Designing a minibinder for a bacterial chemotaxis protein

A phenylalanine stands out near the end of the target's sequence, its large aromatic ring set on a helix among alanines, valines and leucines. The target is a chemotaxis protein from Gammaproteobacteria, or possibly one domain of it, and the binder is a helical protein of 85 residues.

Target sequence: MPTGIVDALFKVGSALFDLRNALSEARQARKKTVADFLSGIAQTIETTSASLRQGIYPHGTCQELLAHADHMVKAIGDLVGETEATDLASQLKEVWQIEQLYGQLQSAAPEDKHRSLDTLDQAAGLFRATAAFVLVSP

Starting binder: SEDLSLEEQIEELEEELERVRESIFEFSPEELREDLDIVSDVAEVSASFEDLLGRGEDLSEERIERAVRRLRREFDKVERRLAAR

Folding the sequences together gives this model.
């Protein structure tokens, strides 16, 4: 069965949280490049969540997630290995699940909508926290 | 207890923050999901501390002192929440 996009974002975010260890000896400019990449993903999620809370279709989200995924190997492939970066990108590319999420929220009970959107916001928070830790890592 | 020099206070914060970061770096994915607000708060305090270190030359000693006191209060709150989990 396909996994929900929210679960995929958490899996990618959690794997990237471990990335902070791979950057422990990296130069500050490299750390900033990776942190900007992570912050960009967080911003896409936050914009999507804001649209969904208003009942608005999240225009542009699928294209942004595909762009982030296409950048993944370039952004972190030399740090975690090309195979792992490709696997993370593949999980992020399941963007057609945004359409499924939008449809599910249109028919969901209010409590289920709130829970799903809170979880989506938590995924954005994970990417934000990871970006901050990358910048301050030894 | 507040007689530490400003430099000593900064060094103490740096050491304590390092220990807290090491602790949350061992979190499982489930712990991250359950305690993300604590993890996010630690990351924010960490980022604020590093920003202070980078800008310290441009700030008066009085402003640095106020920033250090603010960071210590925020760190103590986060540390208590982390210990209570």
């Amino acid at each position: 069965m396909p996994t929900g996009i929210v679960d995929a974002l958490f899996k990618v975010g959690s794997a990237l949280f471990d990335l902070r260890n791979a950057l422990s000896e990296a130069r500050q400019a490299r750390k900033k490049t990776v942190a900007d990449f992570l912050s960009g993903i967080a911003q896409t999620i936050e914009t999507t969540s804001a649209s969904l809370r208003q009942g608005i279709y999240p225009h542009g989200t699928c294209q942004e997630l595909l762009a982030h995924a296409d950048h993944m190997v370039k952004a972190i492939g030399d740090l975690v290995g090309e195979t792992e970066a490709t696997d993370l990108a593949s999980q992020l590319k399941e963007v057609w699940q945004i359409e499924q999420l939008y449809g599910q929220l249109q028919s969901a009970a209010p409590e289920d909508k709130h829970r799903s959107l809170d979880t989506l916001d938590q995924a954005a928070g994970l990417f934000r926290a990871t970006a901050a830790f990358v910048l301050v890592s030894p | 207890s507040e007689d530490l020099s400003l430099e000593e206070q900064i060094e103490e914060l740096e050491e304590e923050l390092e220990r807290v970061r090491e602790s949350i770096f061992e979190f499982s994915p489930e712990e991250l999901r359950e305690d993300l607000d604590i993890v996010s708060d630690v990351a924010e305090v960490s980022a604020s501390f590093e920003d202070l270190l980078g800008r310290g030359e441009d700030l008066s000693e009085e402003r640095i002192e106020r920033a250090v006191r603010r960071l210590r209060r925020e760190f103590d709150k986060v540390e208590r929440r982390l210990a209570a989990r």

That phenylalanine is the target's Phe133. Nothing here has been measured in a lab: every structure and every outcome is a computed prediction. Each trial mutates the parent sequence, meaning the best design so far, and is compared with it. The first parent sequence is the starting binder, which cannot be placed reliably on the target.

Problem: In which direction does R33E push predicted binding?

Solution: Downward. The mutation turns a positive side chain on the binder's second helix into a negative one. Neither version docks convincingly, so the decline cannot be traced to a lost contact, and Arg33 stays.

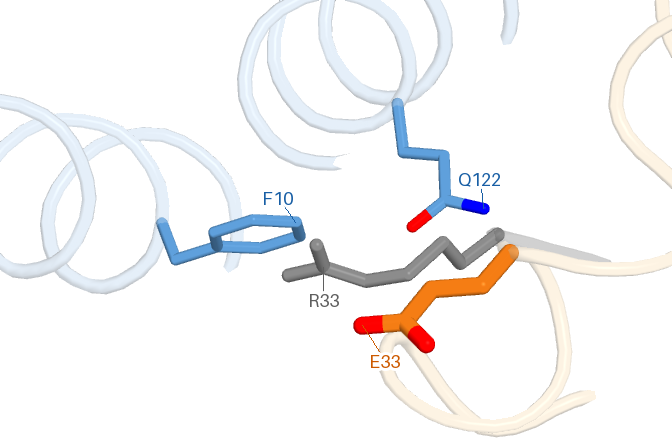
R33E near the target's Phe10 and Gln122, with the old binder laid onto the new pose; in the close-ups the old side chain is gray, the new one orange and the target's residues blue. Only one of the repeated predictions is pictured each time, with dashes for its possible hydrogen bonds; the text counts only contacts that most of the models share.

Problem: What would you expect A43L to do to the strength of binding, if anything?

Solution: Probably weaken it, according to the prediction. Leucine puts a branched, greasy side chain where the second helix has only a methyl group. The binder's placement is uncertain before and after, which leaves the cause open. Ala43 is kept.

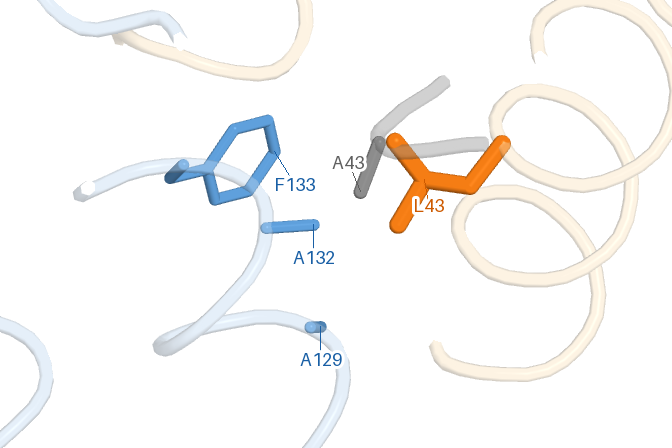
A43L with the target's Ala129, Ala132 and Phe133.

Problem: Say we engineer R33Y into the binder. Gain, loss, or no real change in predicted binding?

Solution: Loss. Tyrosine replaces a flexible, charged side chain with a neutral ring, and no dependable complex emerges. Since glutamate also does worse, the positive charge of Arg33 may be useful, though that is only an inference. The mutation is dropped.

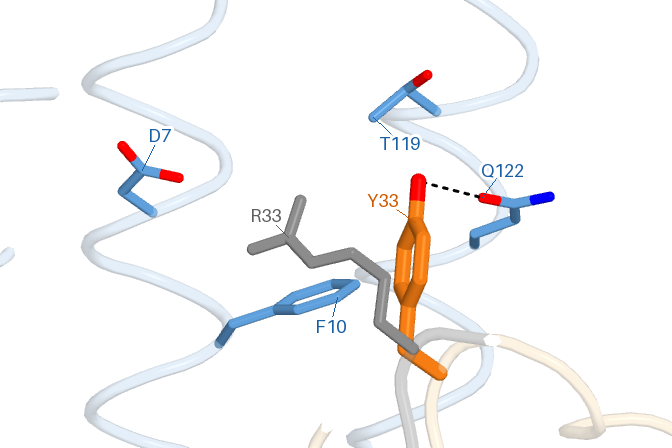
R33Y with the target's Asp7, Phe10, Thr119 and Gln122.

Problem: Is the A43K variant predicted to strengthen or weaken binding to the target?

Solution: It is predicted to weaken it. Lysine is charged and leucine is not, but both are much larger than alanine, so space at binder position 43 may be limited. There is no trustworthy structure to check this against, and alanine remains.

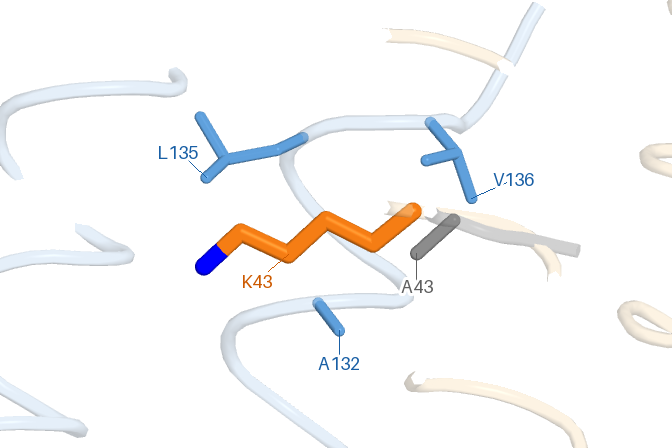
A43K near the target's Ala132, Leu135 and Val136, with the old binder laid onto the new pose.

Problem: If V39L is made, would you call the result a stronger or weaker predicted binder?

Solution: Weaker. Leucine keeps this second-helix position hydrophobic while adding a carbon and moving the branch away from the backbone. The binder still finds no definite place on the target, so contacts offer no explanation. Val39 stays.

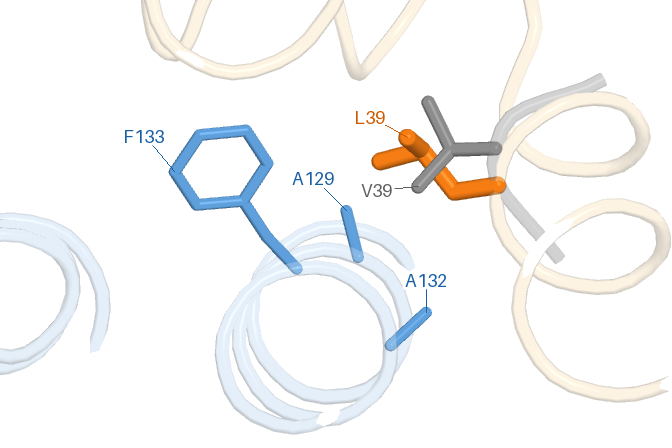
V39L near the target's Ala129, Ala132 and Phe133, with the old binder laid onto the new pose.

Problem: Which way does F25D/A43Y move predicted binding?

Solution: Downward. The binder's first helix loses an aromatic ring to a short acid, while its second helix gains a ring in place of alanine. The result fits a dislike of bulk at position 43, but either mutation could be responsible and the docking remains doubtful. Neither is kept.

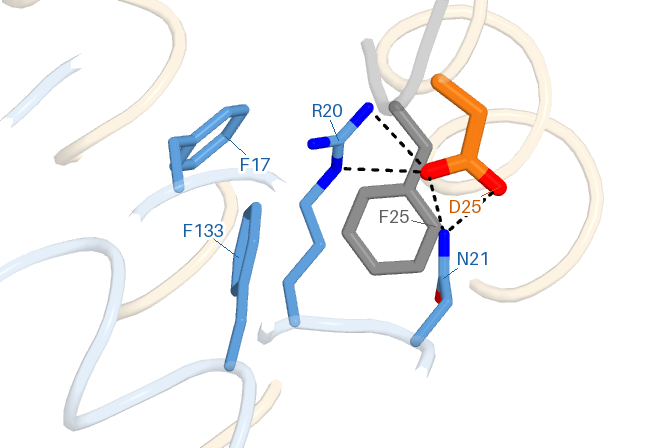
F25D with the target's Phe17, Arg20, Asn21 and Phe133.

Problem: What effect, if any, would you expect S46W/E50F to have on binding strength?

Solution: The prediction is that it probably weakens it. Two polar residues a turn apart on the second helix become large aromatics. The added hydrophobic surface yields no reliable complex, and the two effects cannot be separated. The parent sequence is unchanged.

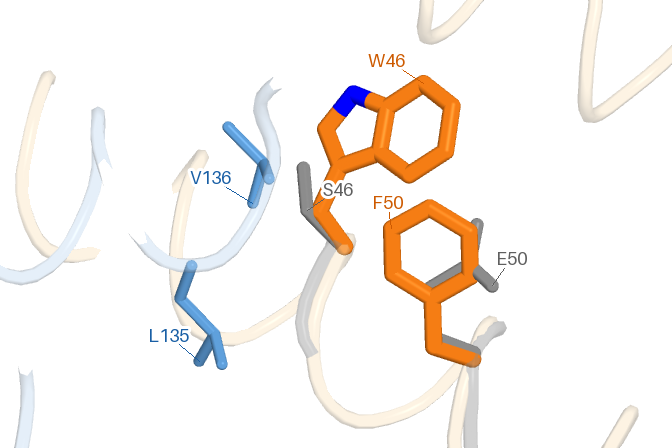
S46W/E50F near the target's Leu135 and Val136, with the old binder laid onto the new pose.

Problem: Suppose we build E18I into the binder. Is a gain, a loss, or no real change in binding predicted?

Solution: A loss. Isoleucine removes a charge from the first helix and is generally less comfortable than glutamate on an exposed surface. With neither version firmly placed, it is unclear whether that matters here. Glu18 is retained.

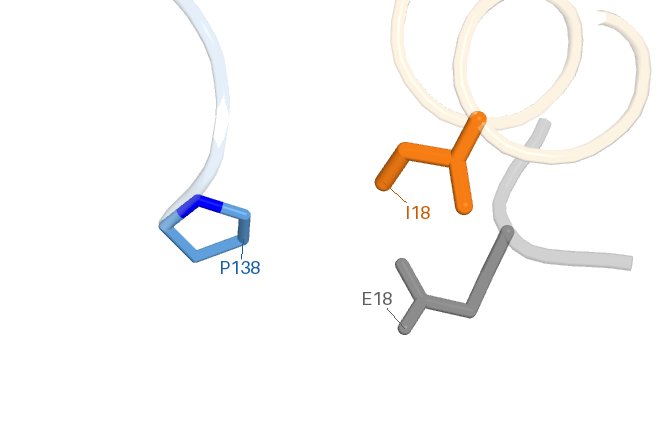
E18I with the target's Pro138.

Problem: Is D3G/S40Q predicted to strengthen or weaken binding?

Solution: It is predicted to strengthen it greatly, and the binder now takes up a defined position on the target. Gly3, in a loop at the start of the binder, makes no lasting contact. Gln40, on the second helix, lies against the target's Gly125. Glycine has no side chain, so it leaves a hollow that glutamine may reach more easily than serine does. Neither mutation is tried alone, however, so the credit belongs to the pair. Both enter the parent sequence.

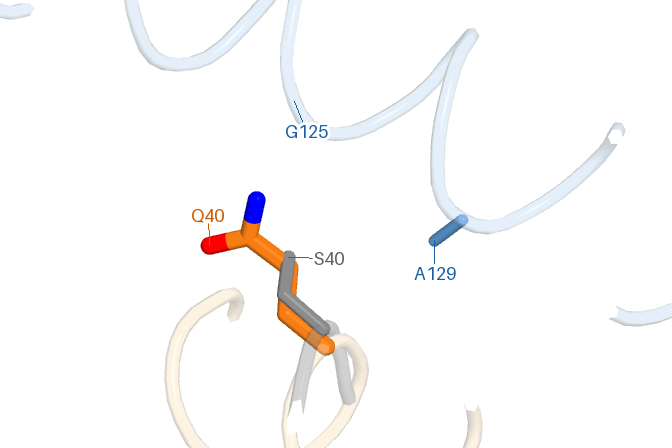
S40Q with the target's Gly125 and Ala129.

Problem: With S46A made, would you call the modelled binder stronger or weaker?

Solution: Much weaker. The binder's Ser46 only grazes the target's Phe133 and Val136, whereas alanine rests against Val136. A methyl group beside a valine looks chemically reasonable, so the contacts do not account for so large a drop. Ser46 stays.

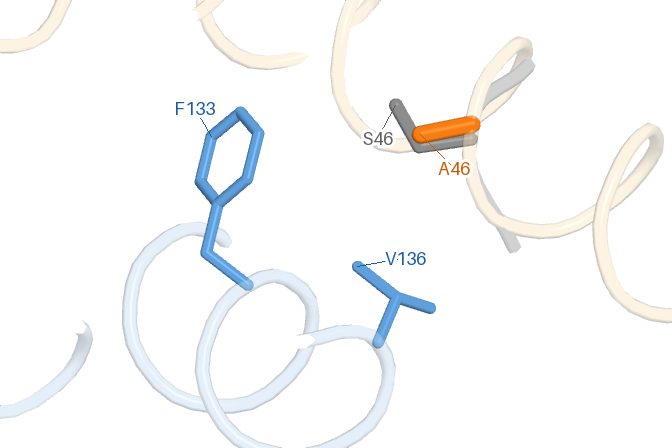
S46A with the target's Phe133 and Val136.

Problem: In which direction does E50H push predicted binding?

Solution: Upward. Both glutamate and histidine at this second-helix position lean on the target's Val136. With histidine, the binder's Arg21 and Ser46 also settle against Val136, while its Val39 loses touch with the target's Phe17. A largely uncharged ring plausibly makes a better neighbor for valine than a carboxylate does. The earlier phenylalanine at position 50 is no fair test of that idea, since it came with S46W in a binder of uncertain placement. His50 joins the parent sequence.

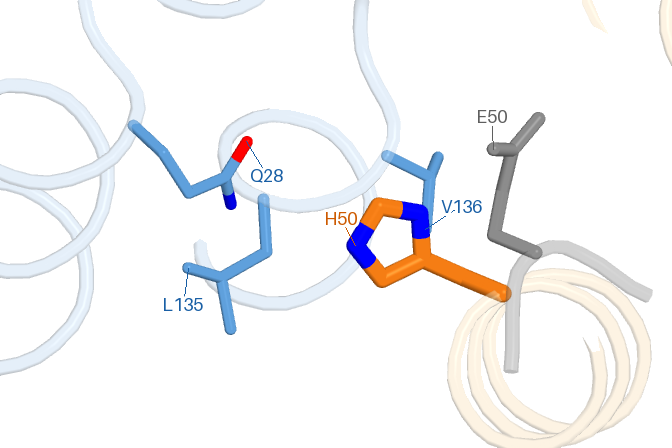
E50H with the target's Gln28, Leu135 and Val136.

Problem: With His50 in place, what would you expect S46A to do to the strength of binding?

Solution: Probably weaken it sharply, by the prediction. In this parent sequence Ser46 sits against the target's Val136, and with alanine the whole binder can no longer be positioned reliably. Two large losses on different backgrounds suggest that the small polar side chain matters, although no hydrogen bond to the target is seen to explain why. Serine is kept again.

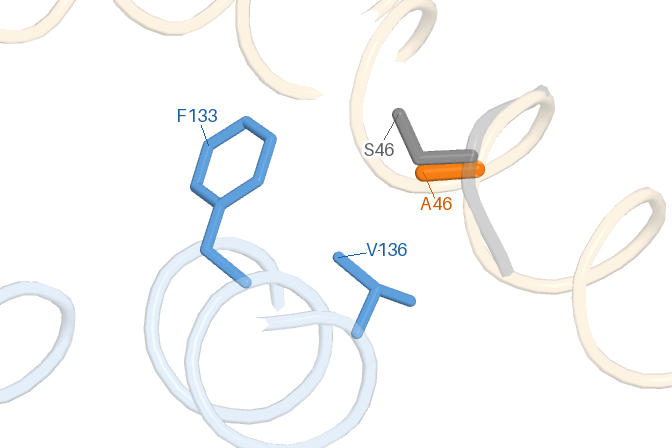
S46A near the target's Phe133 and Val136, with the variant laid onto the earlier design's pose.

Problem: Say we introduce S48A. Gain, loss, or no real change in computed binding?

Solution: Loss. Position 48 is on the second helix, and neither serine nor alanine there stays in touch with the target. Elsewhere the binder's Leu32 picks up the target's Ser14, and its Val39 regains Phe17. These added contacts do not explain a decline, and the mutation is discarded.

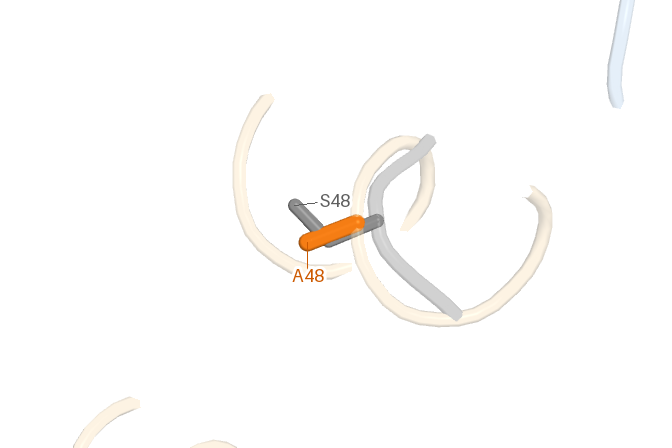
S48A, with no target residue close enough to be drawn.

Problem: Is the L36F/V42Q variant predicted to strengthen or weaken binding to the target?

Solution: It is predicted to weaken it severely. Both positions belong to the binding face of the second helix, where Leu36 nestles against the target's Phe10, Gln122 and Leu126, and Val42 meets Phe133. The variant has no dependable placement. Phenylalanine may crowd the first spot, or polar glutamine may be a poor partner for the ring of Phe133, and this trial cannot tell which. Neither mutation is carried forward.

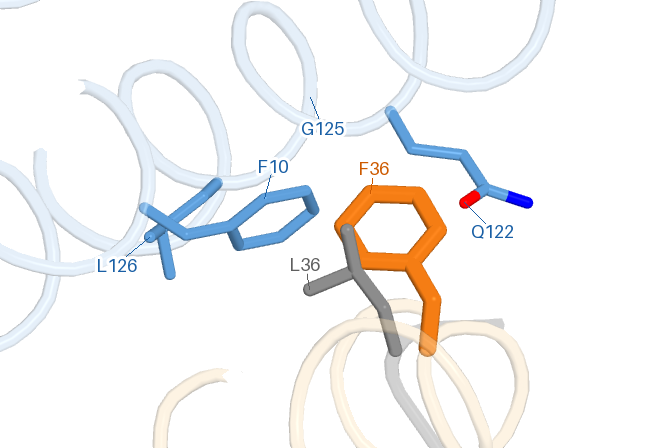
L36F with the target's Phe10, Gln122, Gly125 and Leu126.

Problem: If V39M is made, is the result a stronger or weaker binder in the prediction?

Solution: Far weaker. The binder's Val39 touches the target's Phe133 in the parent sequence, and with methionine the docking becomes uncertain. Methionine and the earlier leucine are both hydrophobic, both longer than valine, and both do worse. The position therefore seems to need a compact side chain, and Val39 stays.

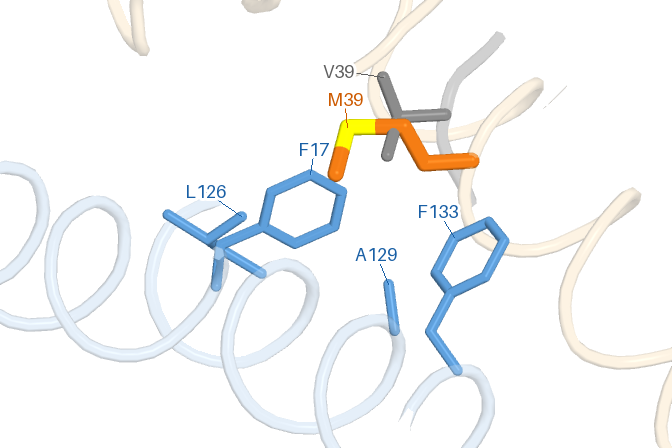
V39M with the target's Phe17, Leu126, Ala129 and Phe133.

Problem: Which way does I24V/L36V move predicted binding?

Solution: Upward. Each mutation trims one carbon from a hydrophobic side chain. On the first helix, Val24 keeps the contact that isoleucine makes with the target's Phe133. On the second, Val36 holds on to the target's Gln122 and Leu126 but gives up Phe10.

The rest of the interface shifts too. The binder's Leu32 gains Ser14, its Val39 moves from Phe133 to Phe17, and its Arg21 and Ser46 let go of Val136. Smaller side chains may allow the helices to seat more comfortably, though the benefit cannot be assigned to either mutation alone. Both enter the parent sequence.

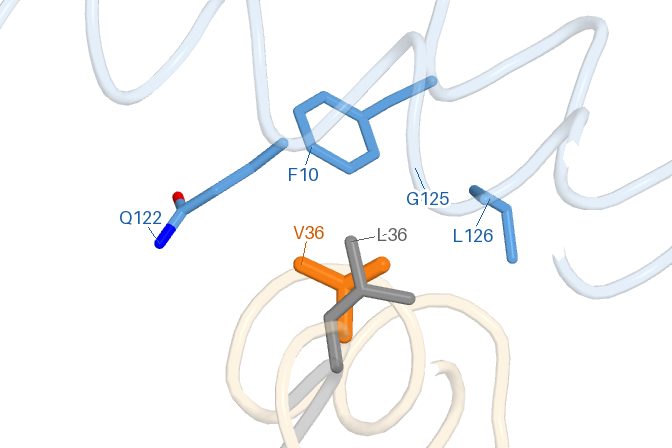
L36V with the target's Phe10, Gln122, Gly125 and Leu126.

Problem: What, if anything, would you expect E12R/E26S to do to binding strength?

Solution: Probably nothing, as predicted binding stays about the same. The first helix loses two negative charges and gains a positive one, but neither position holds a contact with the target before or after. That probably explains the indifference, and the parent sequence keeps both glutamates.

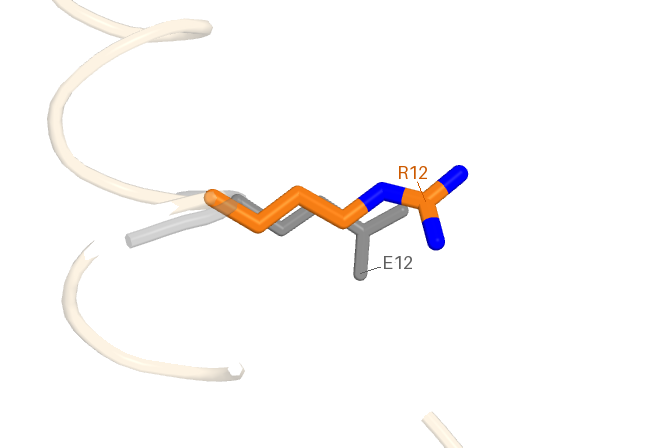
E12R, with no target residue near enough to be shown.

Problem: Suppose D58E goes into the binder. Gain, loss, or no real change in predicted binding?

Solution: No real change. Glutamate preserves the charge and adds one carbon on the second helix, at a position where neither side chain engages the target. Asp58 is retained.

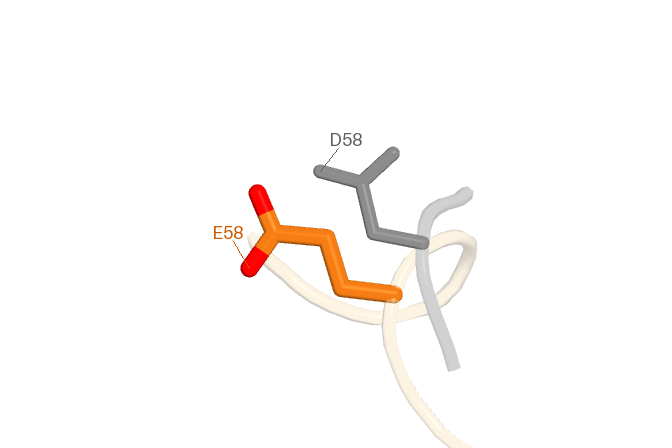
D58E, with no target residue within drawing range.

The best design overall carries D3G/I24V/L36V/S40Q/E50H. It is predicted to bind far better than the starting binder, and its interface is modelled with confidence.

Final binder: SEGLSLEEQIEELEEELERVRESVFEFSPEELREDVDIVQDVAEVSASFHDLLGRGEDLSEERIERAVRRLRREFDKVERRLAAR

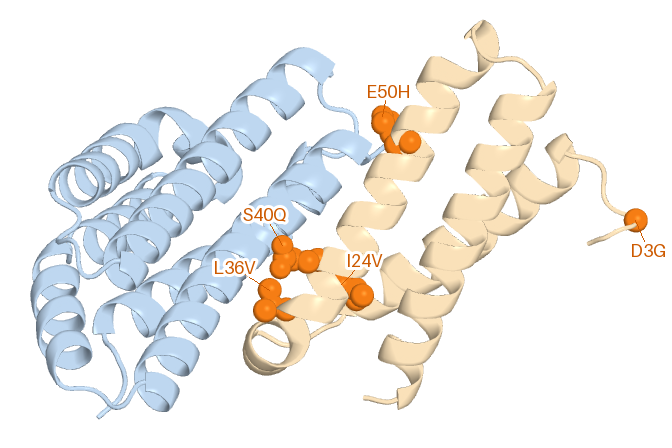
The whole final complex, with the target pale blue, the binder pale orange and the side chains that differ from the start as orange spheres.

The predictions favor a binder that surrounds the target's Phe133 with mostly hydrophobic side chains: Val24, Phe25 and Arg21 from the first helix, and Val42 and Ala43 from the second. The binder's Phe25, Leu32 and Val39 cover the target's Phe17, and Leu32 also touches Ser14. Polar contacts complete this surface. The binder's Phe25 lies against the target's Arg20, with a backbone hydrogen bond between them, and its Arg33 forms a salt bridge with Asp7 while resting on Phe10.

Along the second helix, the predictions favor compact side chains: valine at 36 against the target's Gln122 and Leu126, valine at 39, and alanine at 43 over Ala129 and Phe133. They also favor glutamine at 40 opposite Gly125 and histidine at 50 beside Val136. The support for Val24, Val36 and Gln40 comes only from paired mutations.

The predictions argue against longer side chains at 39, against L36F together with V42Q, and against alanine in place of Ser46 or Ser48, even though those serines make no steady contact in the final complex. More tentatively, because the evidence comes from poorly docked designs, they discourage bulk at 43 and the loss of the positive charge at 33. The changes tried away from the interface at 12, 26 and 58 make little predicted difference.